# Minibinder variants against a SnoaL-like domain-containing protein

The target was a SnoaL-like domain-containing protein.

Target sequence: METPLAREDEPAAPGANASPGRHRMSPEREVQQVLARYVRAADARDGAAMSNLFTPDGQVETYYVHAGKPELIFVLSGREAIAHAVSNLMKPHPDRGWSHHTTYDLIIEVDGDRATIDAQFITYNVVGDARPAEGWPAGTLGVQGKITPIESGYYQPSLRQTEDGWKIARHRILMDMPMAIPGA

Starting binder sequence: SEEEVKEALEKLDEVGIEDIVKELQKMTPKDGVEAIFKIFLEYLGEDLPTDVFRESLKTILKRAGVSEEKIKEYLEYGRMFYLIRSGQADI

In silico complex, binder last:
């Protein structure tokens, strides 16, 4: 064995620490995973999975922001309301359709048992073309369909570490596209 | 318009809105407005003007004896429902 004696780092079970880093995420990465699961639950229309990411009294607050001034559109309070909205209120996917809520350029801050994320997001709607009755034309290759951006803005959740992991206590969604809002 | 609201209510009456009105006294605001909105989507379509939805819902709630304060809550929940379902507001 030509293994370097650098393995003299093997005192009494330094191996007890040899792998912890591979299986352990930083608090920032743990917090990021919650947001990743959030967008996956939204796309899957899985209200049970979604509500589990929130504290029992957690809230979703959706705003329209224009010229730096947020206008509150609505609030969903508690796991039941959040799960119901995701499973029953969100528009069902059409045939051959799906959505991709994407997040990027995350700014994550962790302070003890509390954390915040400030992320950009764009939601894409994807719809595949129906297969032609005679099959795809000769020479056709790759994806057949359309990808359309349908939402944009910022996600600003506040999170708490609980006995069951990091949970969203308050999820602020800042929509940056104008909307026709009745009575607003 | 008033005519659009009247036409919507007449059509809803034909498809059983009376049963929903009778049951509104037993429902939470959330459940009641969702039941009405699902009927709207099924029989009137997703392009229903917002003012027609709002006035039709208001009329139905008044028929059920809902207080003016509670009607306001129902209308706010209905707006939220519409925005989420239409894809205009994110969750």

All structures and effects on binding were derived from computational predictions, and none was measured.

## Step 1: D90E

Binder D90, in the C-terminal loop, hydrogen-bonded to target H101 and Y155 and, through its backbone, to T62. It also lay against target F121, I173, M175 and the like-charged E151. The result for D90E: no predicted change in binding.

E90 kept all of these contacts. The site apparently accommodated a longer acidic side chain, which left any repulsion from E151 unresolved. The starting design remained the baseline.

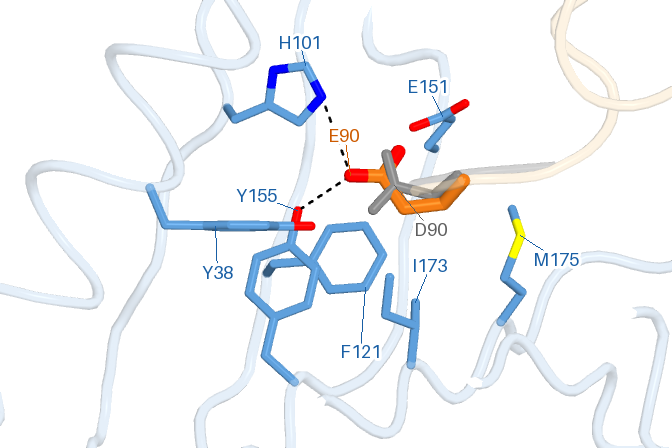
D90E, with the old side chain in gray, the new one in orange and target residues, including H101, E151 and Y155, in blue. In every panel, a dashed line is a polar contact in that particular model; some don't hold up in repeat predictions, and the text doesn't count them.

## Step 2: I84Q

Binder I84, in helix 5, packed against target F74, L89 and M90. The I84Q mutation decreased the binder's predicted affinity for the target.

Q84 could not be placed reliably, so its contacts were unknown. A polar amide was probably a poor substitute for isoleucine among these hydrophobic side chains. I84 was retained.

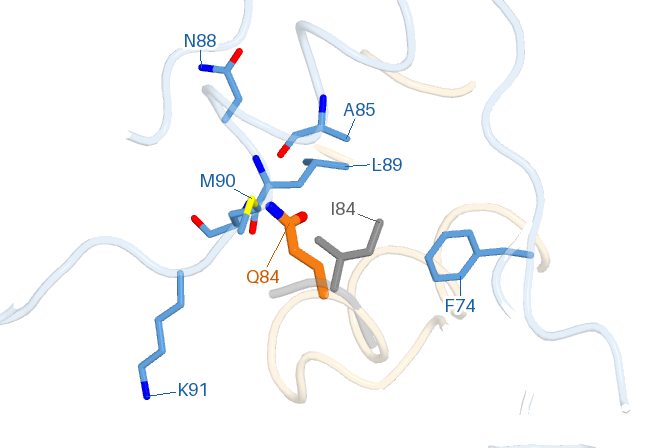
I84Q, with the variant laid onto the earlier design's pose near target F74, L89 and M90.

## Step 3: Y77L+A89G

Binder Y77, in helix 5, only grazed target H84 and L89, while A89, in the binder's C-terminal loop, rested on target F74. The Y77L+A89G variant was predicted to bind about as well as the baseline.

L77 made no stable contact, and G89 exchanged the F74 contact for a backbone hydrogen bond to target H101. Elsewhere, binder R79 and R85 lost their hydrogen bonds to the target backbone. Gains and losses may have cancelled, and neither mutation was kept.

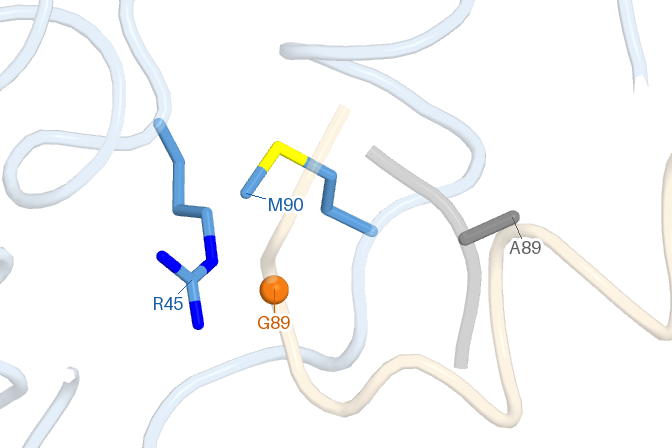
A89G, with the old binder laid onto the new pose near target R45 and M90.

## Step 4: E34Y+A89P

Binder E34, in helix 3, hydrogen-bonded to target H84 and packed against both H84 and L89. Binder A89 touched target F74. The prediction for E34Y+A89P: essentially unchanged binding.

Y34 lost the hydrogen bond but lay across target H84, N88 and L89, and P89 reached target M179 as well as F74. Broader packing may have compensated for the lost bond, although the two effects were not separated. The baseline was unchanged.

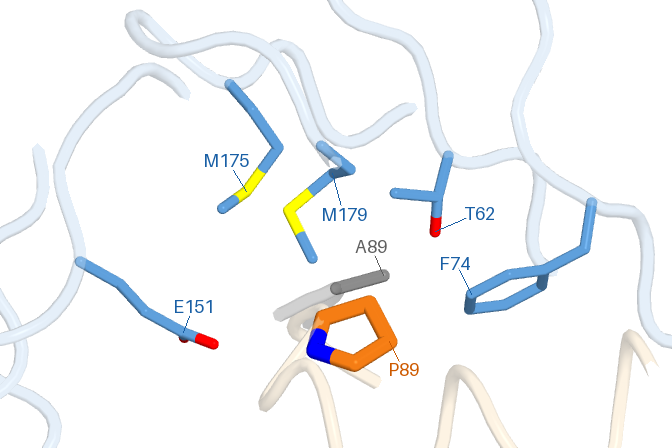
A89P beside target T62, F74, E151, M175 and M179.

## Step 5: I39T+R54H

Neither I39, in binder helix 3, nor R54, in helix 4, made a persistent contact with the target. Together, the I39T+R54H mutations increased the binder's predicted affinity.

H54 packed against P182, in a loop near the target's C-terminus, whereas T39 still had no stable contact. A histidine ring can lie against proline and is less flexible than arginine, which offered a plausible explanation, but neither mutation was tested alone. Both entered the baseline.

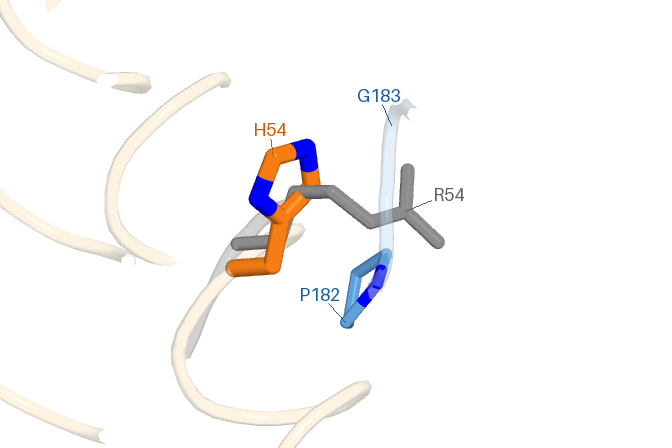
R54H, with the old binder laid onto the new pose beside target P182 and G183.

## Step 6: R85Q+I91W

Binder R85, in helix 5, hydrogen-bonded to the backbone of target N88 and touched K91 and P92. The binder's last residue, I91, sat among target F74, L76, A85, V86 and M90, with its backbone hydrogen-bonded to Y38. The R85Q+I91W variant was predicted to bind far worse.

Neither new residue had a reliable modelled position. Tryptophan may have been too bulky for the hydrophobic pocket, and glutamine too short to reach N88. Either could have contributed, and both were discarded.

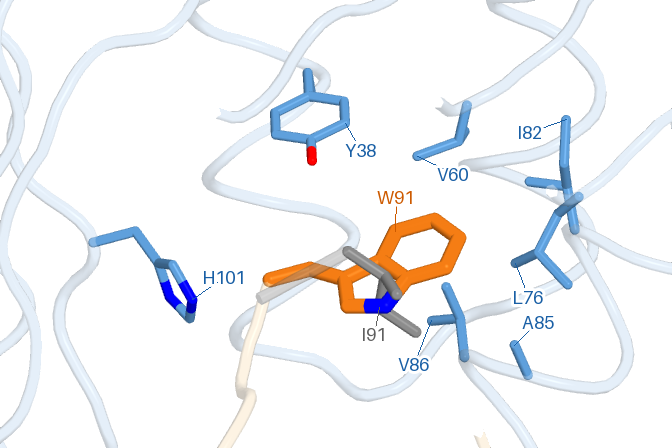
I91W with target residues including Y38, L76, A85 and V86.

## Step 7: M80V

Binder M80, in helix 5, lay against F74 and L76 on a target strand. The outcome for M80V: a weaker predicted binder.

V80 touched F74 but not L76, and binder D90 lost its contact with target F121. The shorter, branched valine probably lacked the reach to cover both strand residues. M80 stayed in the baseline.

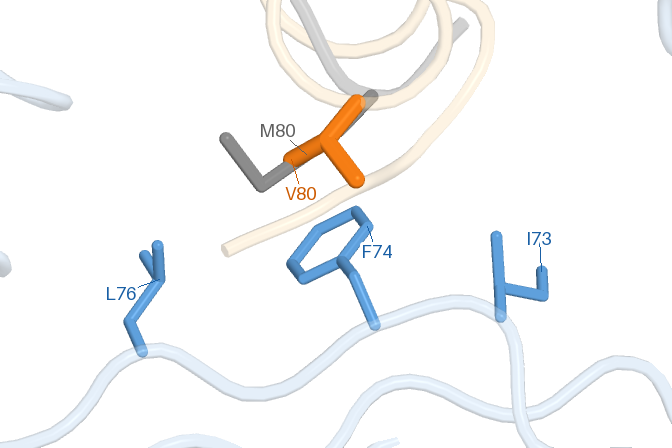
M80V beside target I73, F74 and L76.

## Step 8: K38F

Binder K38, in helix 3, had no lasting contact with the target. The K38F mutation raised the binder's computed affinity.

F38 packed against target L89, which binder E34, F81 and I84 also contacted. The aromatic ring probably covered more of this leucine than a flexible, charged lysine could, outweighing a lost contact between binder I91 and target V86. K38F was carried forward.

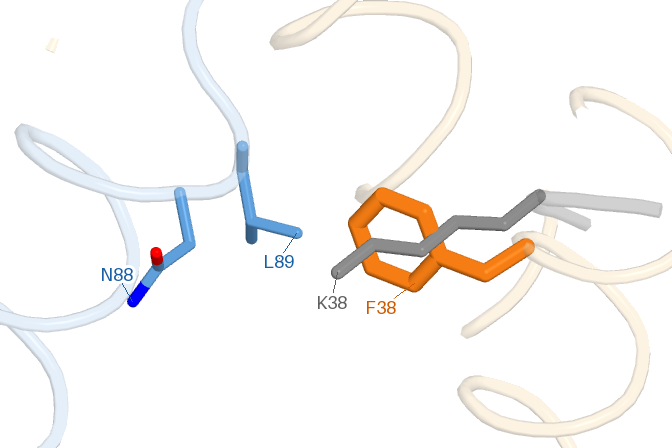
K38F beside target N88 and L89.

## Step 9: T50A

Binder T50, in helix 4, rested against target P182. The T50A variant was predicted to bind the target better.

A50 kept the proline contact. Elsewhere, binder L83 gained contact with target M179, and binder I91 with target F74 and V86. Alanine is smaller than threonine and more favorable in a helix, so it may have let the binder settle more closely. T50A joined the baseline.

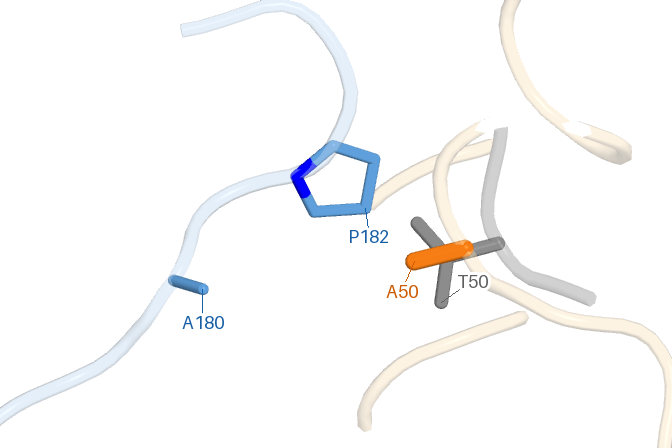
T50A beside target A180 and P182.

## Step 10: M80V

In the updated baseline, binder M80 touched target F74 but no longer L76. The result for M80V in this background: no appreciable change in predicted binding.

V80 preserved the F74 contact, although binder I91 lost its packing against target F74, L76 and V86. The contrast with step 7 suggested that methionine's length mattered mainly when it reached L76. The contacts did not explain why the losses at I91 were tolerated. The mutation was not adopted.

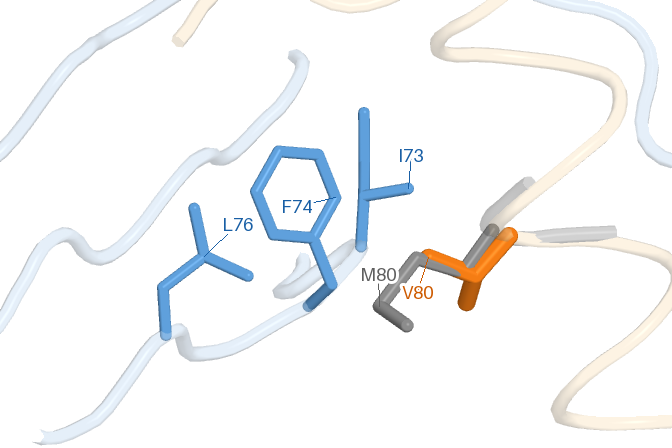
M80V with target I73, F74 and L76.

## Step 11: I91M

Binder I91 occupied the pocket lined by target F74, L76, A85, V86 and M90. The I91M mutation left the binder's predicted affinity about the same.

M91 reproduced these contacts and the backbone hydrogen bond to target Y38. The pocket appeared to accept a flexible hydrophobic side chain of similar volume. I91 was retained.

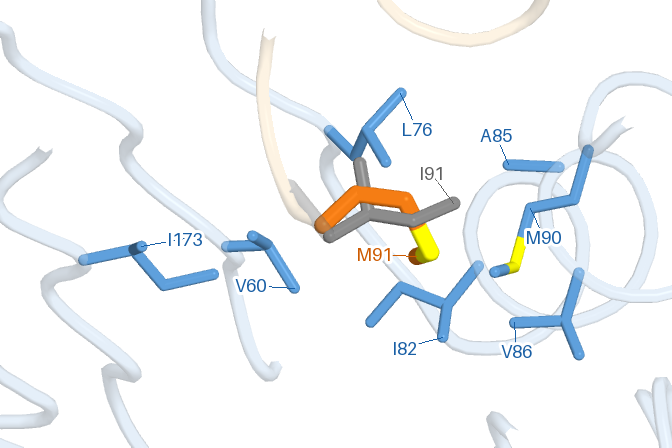
I91M among target residues including L76, A85, V86 and M90.

## Step 12: E34T+H54T

Binder E34 spanned target H84 and L89, hydrogen-bonding to the former, while binder H54 lay against target P182 and G183. The E34T+H54T variant was predicted to bind much more weakly.

T34 only brushed H84, T54 kept P182 but lost G183, and binder L83 lost contact with target M179. Threonine was probably too short at one or both sites, but the loss could not be apportioned. Neither mutation was kept.

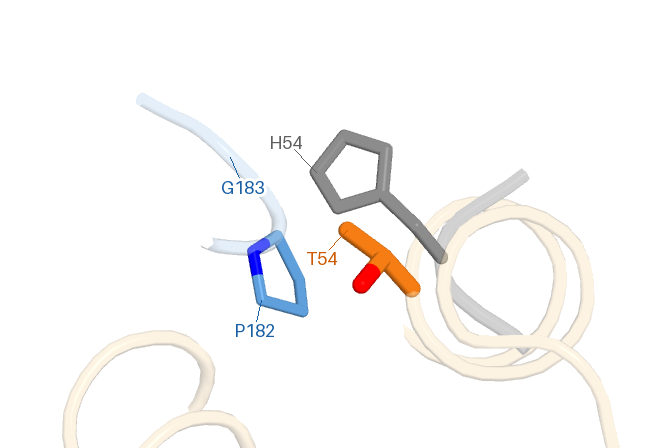
H54T beside target P182 and G183.

## Step 13: E46W+H54Q

E46, in a binder loop, made marginal contact with target K91, and binder H54 covered target P182 and G183. The prediction for E46W+H54Q: a far weaker binder.

W46 found no stable partner on the target, Q54 only skimmed P182, and binder L83 again lost target M179. Together with step 12, this was consistent with a role for the histidine ring against the target loop, although a second mutation was present each time. The baseline stood.

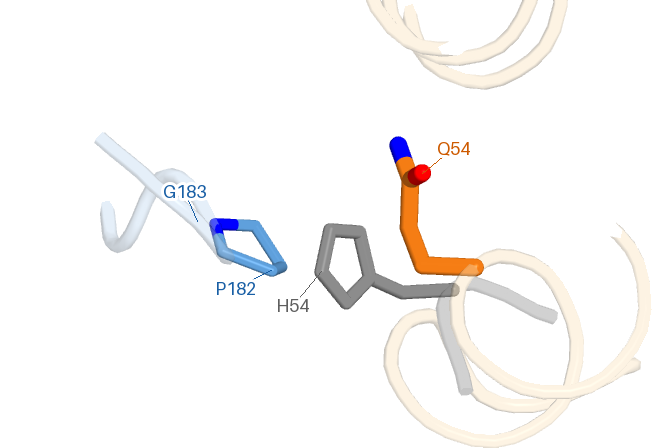
H54Q beside target P182 and G183.

## Step 14: Q88K

Binder Q88, in the C-terminal loop, lightly touched target M175 and M179. The Q88K mutation lowered the binder's predicted affinity.

K88 made the same faint contacts, so these did not explain the result. A positive charge near two methionines may have been unfavorable. Q88 was retained.

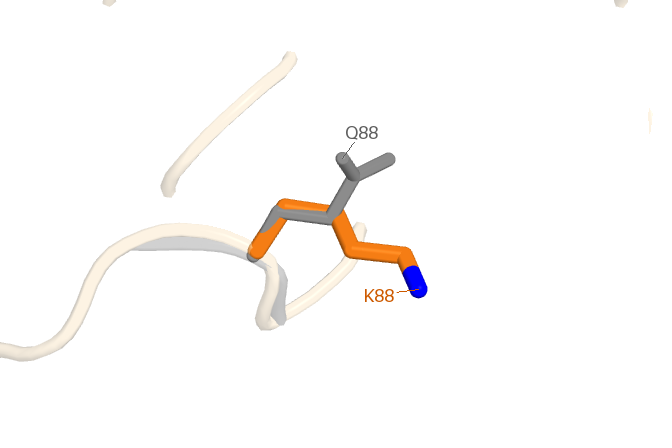
Q88K, with no target residue close enough to be drawn.

## Step 15: E34L

Binder E34, which hydrogen-bonded to target H84 and packed against H84 and L89, was here mutated alone. The E34L variant was predicted to bind the target less well.

L34 still touched H84 but lost both the hydrogen bond and the L89 contact. Tyrosine had also lacked the bond in step 4 yet kept L89, so reaching both target residues may have mattered more than the bond itself. E34L was not adopted.

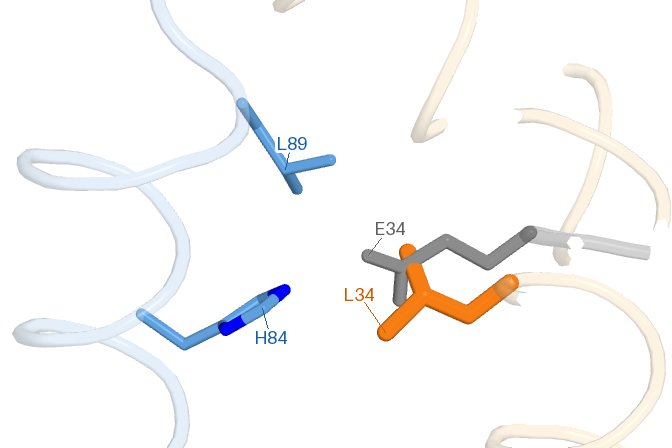
E34L beside target H84 and L89.

## Final design: K38F+I39T+T50A+R54H

The best design was the baseline established in step 9. It was predicted to bind far better than the starting design, and its interface was modelled with confidence.

Final binder sequence: SEEEVKEALEKLDEVGIEDIVKELQKMTPKDGVEAIFFTFLEYLGEDLPADVFHESLKTILKRAGVSEEKIKEYLEYGRMFYLIRSGQADI

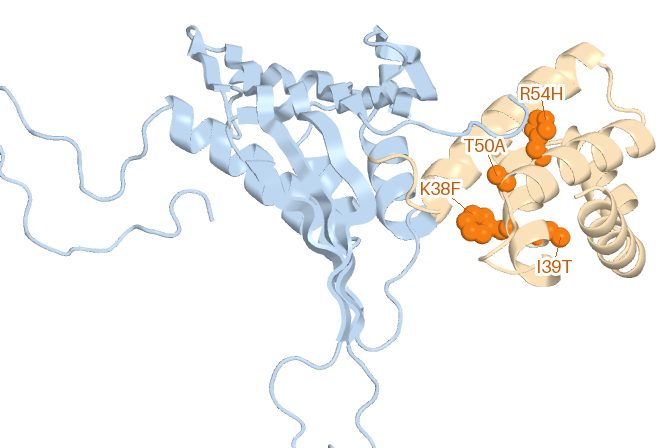
The final complex, with the target in pale blue, the binder in pale orange and the side chains that differ from the start as orange spheres.

## What the predictions favored against this target

The predictions favored hydrophobic coverage of target F74, L89 and M90. Binder I84 contacted all three, supported by M80 on F74 and by F38 and F81 on L89. Phenylalanine was preferred to lysine at position 38. Beside this patch, binder position 34 appeared to need a side chain that reached both target H84 and L89, as glutamate did.

At target P182 and G183, the preferred binder combination was a small alanine at position 50 and a histidine at 54, although the evidence for histidine came only from paired mutations. In the binder's C-terminal loop, either aspartate or glutamate at position 90 hydrogen-bonded to target H101 and Y155. Either isoleucine or methionine at 91 filled the neighboring hydrophobic pocket.

The predictions argued against glutamine at binder position 84, lysine at 88 and leucine at 34, and against valine at 80 where methionine reached target L76. The largest predicted losses came from pairs that either replaced binder H54 or combined a bulky tryptophan at 91 with the loss of R85.